# A minibinder against yippee-like protein PJ691.02

The binder covers a surface of the *Schizosaccharomyces pombe* protein yippee-like PJ691.02 that combines a hydrophobic patch, a loop with exposed backbone groups, and several charged side chains.

Target sequence: MGRYYPVHLKSRCYVCAKCKTHLAFKGHLLSHDYRGKNGPACLFKRVENVIEMEPKTEQMSTGRFIVRHIHCCRCHTYIGWKYVSSYEPSQKFKDGHYILEMQDAVLQRDDPEPDDCFIHPPITFLSSSFS

Starting binder, 94 residues: GEEQKKKAKELMVKFFTAAFKVIDKVDEVEEGKVKDEEERKEYLKEAAEDFKELEEYDEELKTFDVELFGDESLDDIKKIKKRAYEKLQELKNQ

Structure prediction before any mutation:
Amino acid sequence: MGRYYPVHLKSRCYVCAKCKTHLAFKGHLLSHDYRGKNGPACLFKRVENVIEMEPKTEQMSTGRFIVRHIHCCRCHTYIGWKYVSSYEPSQKFKDGHYILEMQDAVLQRDDPEPDDCFIHPPITFLSSSFS
Amino acid sequence: GEEQKKKAKELMVKFFTAAFKVIDKVDEVEEGKVKDEEERKEYLKEAAEDFKELEEYDEELKTFDVELFGDESLDDIKKIKKRAYEKLQELKNQ
């Protein structure tokens, strides 16, 4: 049975600042105090309701990474990236994890209704996947 | 030199692997993926053992020259250990 419909749906979550679509559960927050493209960012184990763009190699302060930039699946605003692969072994723990930009993904105020949490796995695009 | 840098990186991989074993086991329990209280106790026991292993790797990492890691990697070690500890305490307090 689908056991990933979880009790943490009753917990607080991060939502798109623009359209309020659920982006991540607070329980999936791994770490604070990262730097994103546009300001403060946080590292998350899982995100929901996002579109993952084609992979790109990017140089960051901690090394080189292959990333997929991610957008809200409803309003398409930019919200962060997925670490696809890290070139430095010391950074490999980021692989498969996500950065959310805190100006674009805001912690929802208390009082979530269980029925208000609509969860879709990330939709992933490949570089040439439109064919 | 290069051997020490390689060993430090390998140890970091072991550290993060252990840390995410803790986090993932706690998440599985909190997400209702365990069958009963006996399996929950087994997961808690395993997570505690994984955290002990994490602490051993953390202590071993401290024996290396800090310049082998860079400030951001040292911060990541600290942050992820803290998260694994918080997760384990959440499970113990249920």
């Amino acid at each position: 049975m689908g056991r990933y419909y979880p009790v943490h749906l009753k917990s607080r979550c991060y939502v798109c600042a623009k359209c309020k679509t659920h982006l991540a559960f607070k329980g999936h927050l791994l770490s604070h105090d990262y730097r994103g493209k546009n300001g403060p960012a946080c590292l998350f184990k899982r995100v929901e309701n996002v579109i993952e763009m084609e992979p790109k190699t990017e140089q960051m302060s901690t090394g080189r990474f292959i990333v997929r930039h991610i957008h809200c699946c409803r309003c398409h605003t930019y919200i962060g990236w997925k670490y696809v692969s890290s070139y430095e072994p010391s950074q490999k723990f980021k692989d498969g994890h996500y950065i959310l930009e805190m100006q674009d993904a805001v912690l929802q105020r208390d009082d979530p209704e269980p029925d208000d949490c609509f969860i879709h796995p990330p939709i992933t695009f490949l570089s040439s996947s439109f064919s | 030199g290069e051997e020490q840098k390689k060993k430090a990186k390998e140890l970091m991989v072991k550290f993060f692997t252990a840390a995410f074993k803790v986090i993932d086991k706690v998440d599985e329990v909190e997400e209702g993926k365990v069958k009963d209280e006996e399996e929950r106790k087994e997961y808690l026991k395993e997570a505690a053992e994984d955290f002990k292993e994490l602490e051993e790797y953390d202590e071993e990492l401290k024996t290396f020259d800090v310049e082998l890691f860079g400030d951001e990697s040292l911060d990541d070690i600290k942050k992820i250990k803290k998260r694994a500890y918080e997760k384990l305490q959440e499970l113990k307090n249920q």

Binder helix 1 lies against target P89, S90 and the patch formed by L30, F93 and H97. Binder helix 3 follows the target from G27 to Y34 and also reaches F93. All structures and outcomes here come from computation, and none has been measured. Each mutant is made from the running best and compared with it.

## The target loop and the hydrophobic patch

K79→Q improves the modelled interface greatly. The binder's lysine rests against target S31 and hydrogen-bonds to the backbone of H32 and D33. Glutamine keeps the S31 contact and the H32 backbone bond, packs against H32, and bonds to the H32 and D33 side chains. An amide both donates and accepts hydrogen bonds, which probably suits this polar loop. This mutant becomes the running best.

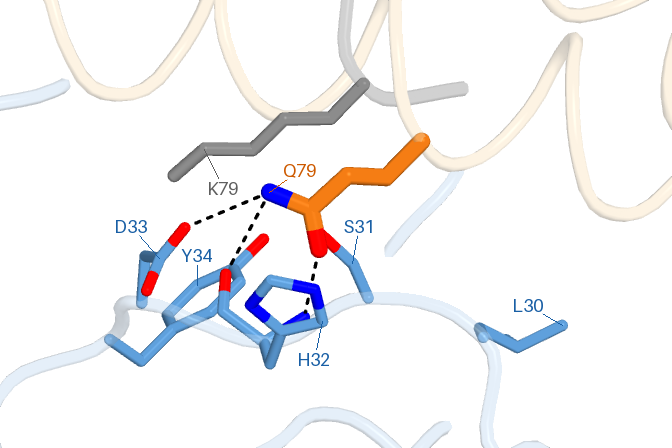
K79→Q beside target L30 to Y34, with the old side chain gray, the new one orange and target residues blue. Each close-up shows one of several predicted models, with close polar atoms joined by dashes; a bond that most other predictions lack is treated as absent in the text.

F20→I gives a far poorer predicted binder. Binder F20 lies against target L30, F93 and H97, whereas the mutant cannot be placed reliably. Isoleucine is also hydrophobic, so its shorter reach and branching next to the backbone are the likelier problems.

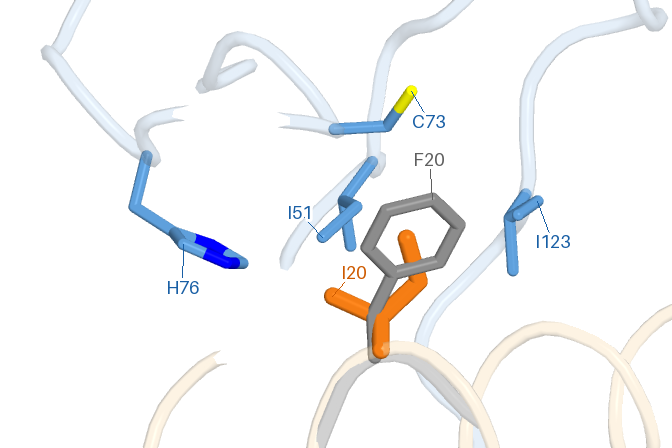
F20→I with target I51, C73, H76 and I123, the old binder overlaid on the new pose.

V13→H comes out behind in the prediction. Valine packs against target P89, while histidine hydrogen-bonds to that residue's backbone instead. Nonpolar contact with the proline may be worth more than the new bond.

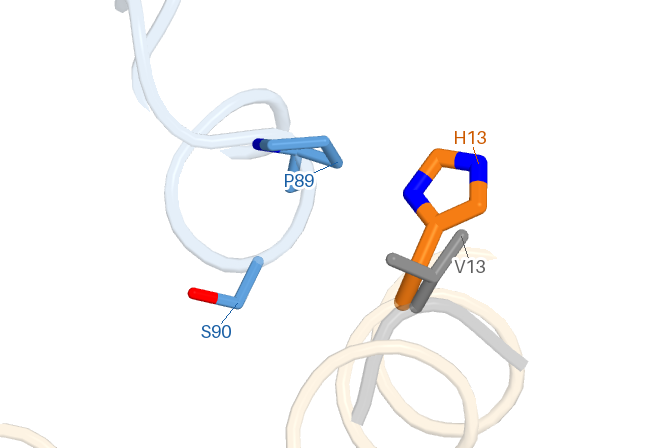
V13→H beside target P89 and S90.

F16→K is expected to reduce affinity sharply. Binder F16 rests on target F93, and with lysine the model finds no dependable arrangement. Replacing an aromatic ring with a charge is probably costly in such hydrophobic surroundings.

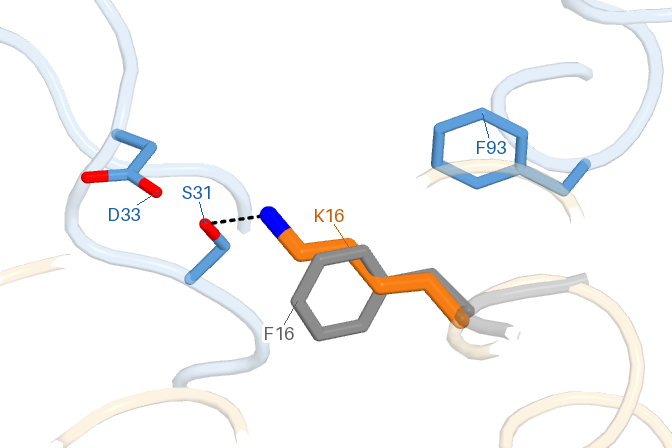
F16→K with target S31, D33 and F93, the old binder overlaid on the new pose.

With Q79→T, the modelled interface deteriorates badly. Threonine hydrogen-bonds to target S31 but gives up glutamine's packing and its bonds to H32 and D33. It seems unable to carry a polar group far enough along the loop.

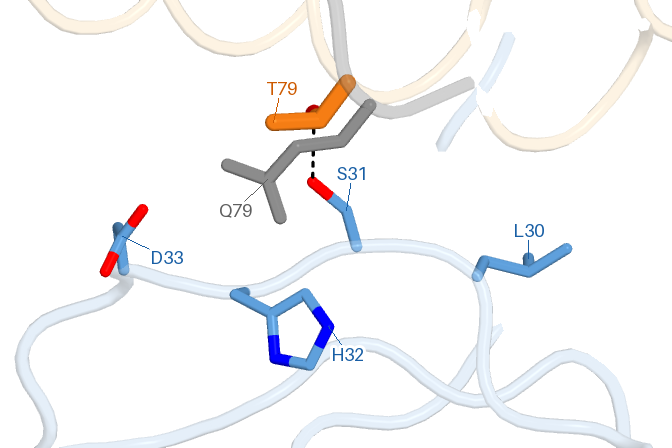
Q79→T beside target L30, S31, H32 and D33.

## The patch and its Y34 and T62 flank

M12→Q/F20→V/E72→I falls far behind in the prediction. In the running best, binder M12 touches target S90, binder F20 covers the patch, and binder E72 lies against target Y34 and T62 while forming a salt bridge with K94. The mutant has no reliable placement, and the loss cannot be assigned to any one mutation.

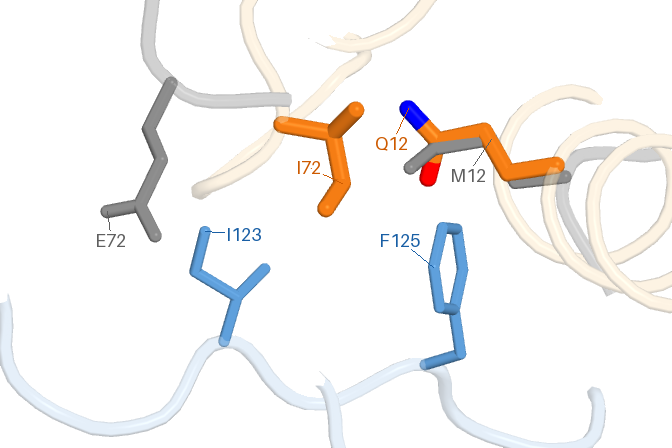
E72→I and M12→Q with target I123 and F125, the old binder overlaid on the new pose.

E72→H reduces predicted binding. Histidine preserves the packing against target Y34 and T62 but loses the salt bridge to K94, suggesting that the negative charge is useful. New hydrogen bonds from binder E30 and E90 to target H8 do not make up the difference.

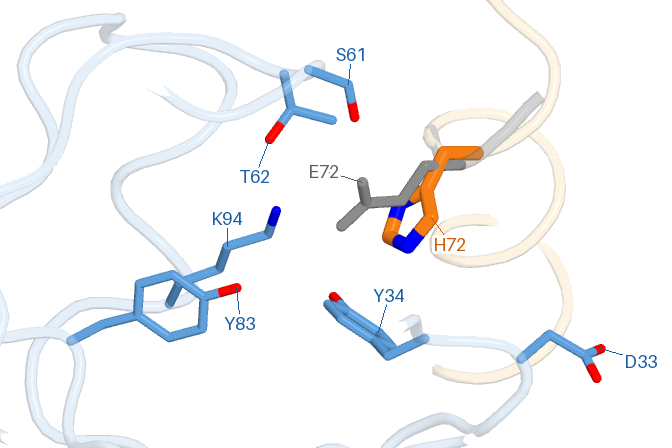
E72→H among target Y34, S61, T62 and K94.

F20→K/E72→K/R83→V is a much poorer predicted binder, with no trustworthy docking geometry. It puts a charge at the patch position, reverses the charge facing target K94, and removes the arginine that bonds to the backbone of target G27 and L29. Any of these could contribute.

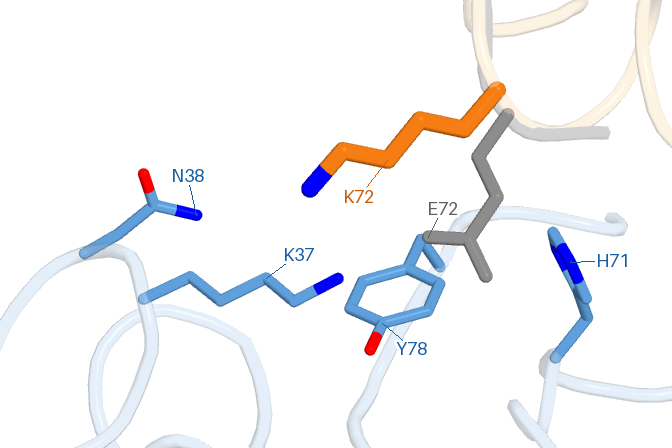
E72→K with target K37, N38, H71 and Y78, the old binder overlaid on the new pose.

For A18→L/E72→D/Q79→I, predicted binding is greatly reduced and the pose is uncertain. Binder A18 has no stable target contact to lose. Aspartate shortens the acid that reaches target K94, and isoleucine cannot reproduce glutamine's hydrogen bonds to target H32 and D33, but these effects cannot be separated.

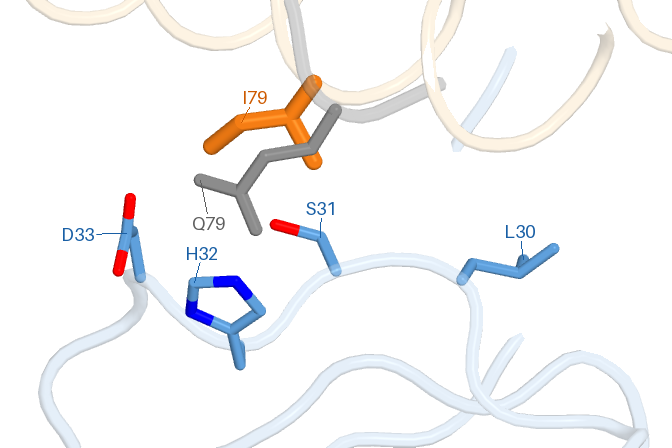
Q79→I beside target L30, S31, H32 and D33.

F20→L leaves predicted binding essentially unchanged, and the running best keeps F20. Leucine holds on to target F93 and H97 but loses L30, which binder I23 now contacts. An aromatic ring thus appears optional. Leucine branches farther from the backbone than isoleucine, which may let it fit where its isomer does not.

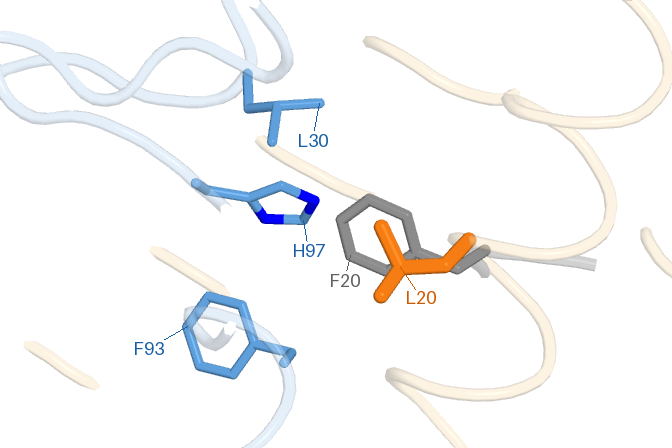
F20→L beside target L30, F93 and H97.

F20→T is expected to reduce affinity greatly. The phenylalanine's packing against target L30, F93 and H97 gives way to an ill-defined complex. Threonine is small, polar and branched next to the backbone, all plausible drawbacks on this patch.

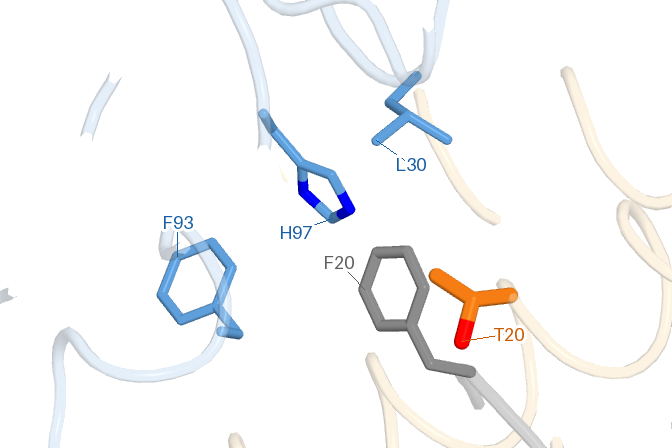
F20→T beside target L30, F93 and H97.

E72→V makes the modelled interface deteriorate severely, leaving the binder's position unresolved. Valine cannot pair with target K94 as glutamate does. It may also be too short to pack against target Y34 and T62, which would explain why histidine costs less.

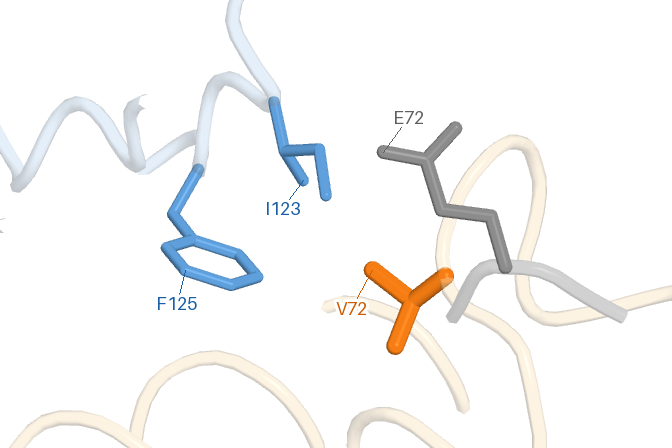
E72→V with target I123 and F125, the old binder overlaid on the new pose.

## The basic edge at target K45 and R46

E31→W comes out slightly behind in the prediction. Glutamate's salt bridge with target R46 is exchanged for packing against target Y5, L9, F25 and H28, with hydrogen bonds to Y5 and H28. Elsewhere, binder E72 loses target Y34 and K94. The added surface apparently does not quite repay these losses.

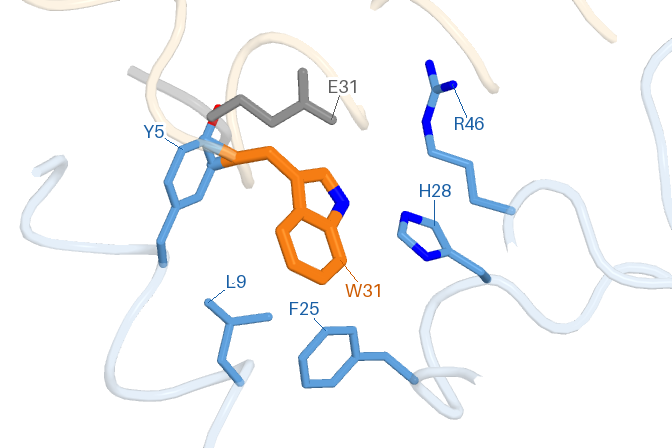
E31→W among target Y5, L9, F25, H28 and R46.

I23→Q/E72→R/Q94→N yields a far poorer predicted binder that the model cannot place with confidence. Beforehand, binder I23 only grazes target L30 and K45, and binder Q94 makes no lasting contact. Putting arginine opposite target K94 is a plausible cause, given the single mutants at binder position 72, but it is not tested alone.

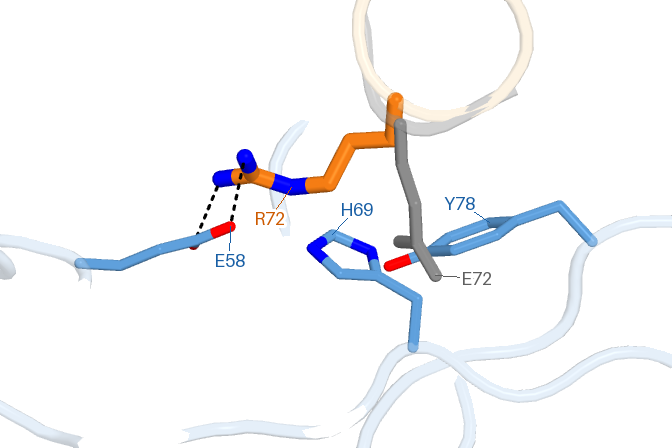
E72→R with target E58, H69 and Y78, the old binder overlaid on the new pose.

## Target G27 to D33 and the neighbouring F93

R83→K is expected to enhance affinity. Both side chains hydrogen-bond to the backbone of target G27 and L29, whose carbonyls suit a positively charged donor. Binder E72 gains a hydrogen bond to target T62, but the contacts at position 83 do not explain the gain. K83 joins Q79 in the running best.

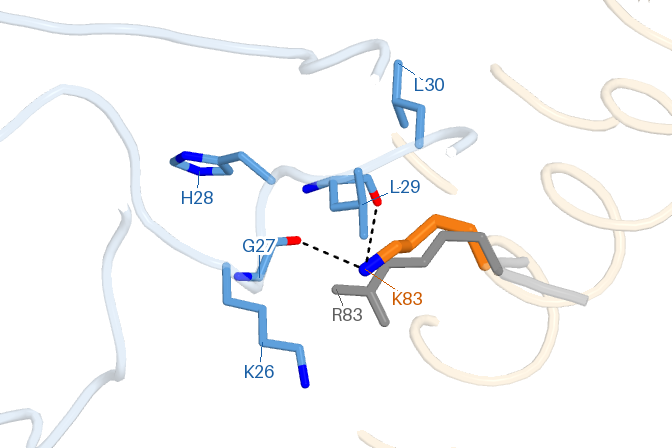
R83→K beside target K26, G27, H28, L29 and L30.

With F16→R/K33→G/I77→L, predicted binding is sharply reduced and no dependable pose emerges. Binder K33 and I77 have no consistent target contacts, whereas binder F16 lies on target F93. Losing that ring is the likeliest cause, by analogy with F16→K, although the other mutations could disturb the binder's fold.

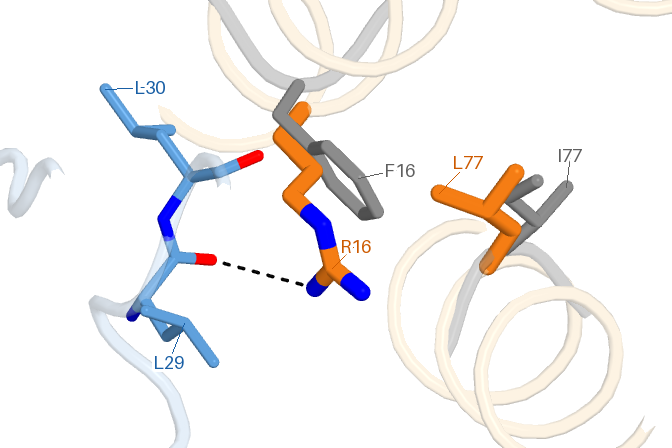
F16→R and I77→L with target L29 and L30, the old binder overlaid on the new pose.

I80→Y ends up far behind in the prediction. Binder I80 packs against target F93 along with binder F16 and F20, and the mutant has no well-defined placement. Tyrosine may be too bulky for this shared space.

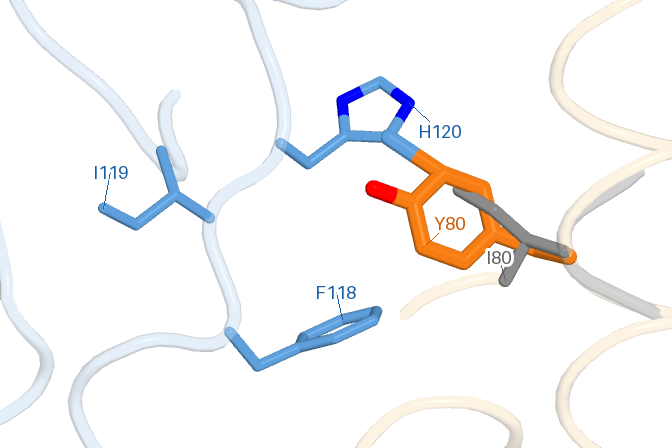
I80→Y with target F118, I119 and H120, the old binder overlaid on the new pose.

E2→K/D75→G/Q79→N improves the modelled interface slightly. Binder position 2 has no regular target contact before or after. Glycine at 75 removes a negative charge close to target D33 and only brushes S31 and D33. Asparagine at 79 retains glutamine's contacts and adds a hydrogen bond to target S31, which binder I80 now also touches. Reduced repulsion or a closer amide fit could be responsible, but neither is isolated. All three mutations are kept.

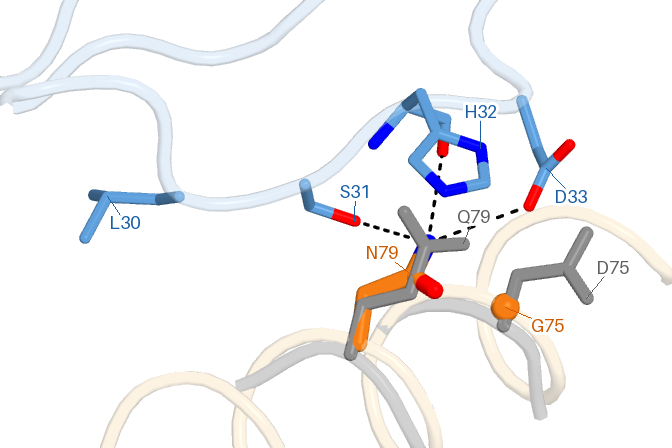
Q79→N and D75→G beside target L30, S31, H32 and D33.

## The whole interface

The best design overall carries E2→K/D75→G/K79→N/R83→K. It is a far better predicted binder than the start, and its interface is modelled with confidence.

Final sequence: GKEQKKKAKELMVKFFTAAFKVIDKVDEVEEGKVKDEEERKEYLKEAAEDFKELEEYDEELKTFDVELFGDESLGDIKNIKKKAYEKLQELKNQ

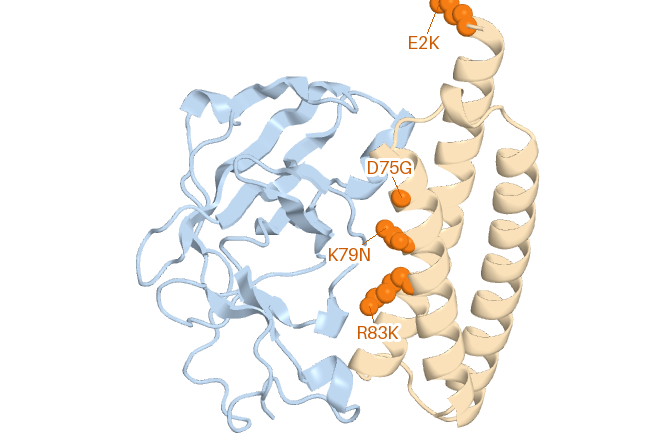
The final complex, with the target pale blue, the binder pale orange and side chains that differ from the start as orange spheres.

The predictions favor a hydrophobic centre around target F93, made of binder F16, I80 and either phenylalanine or leucine at 20. Along the target loop, they favor an amide at binder position 79 for S31, H32 and D33, and lysine over arginine at 83 for the G27 and L29 backbone. At the margins, they prefer binder V13 against target P89, binder E72 opposite target K94 and, more weakly, binder E31 opposite target R46.

On the binder, the predictions argue against a positive charge at 16, side chains that branch next to the backbone at 20, 72 or 79, a bulky ring at 80, and removal of the acid at 72.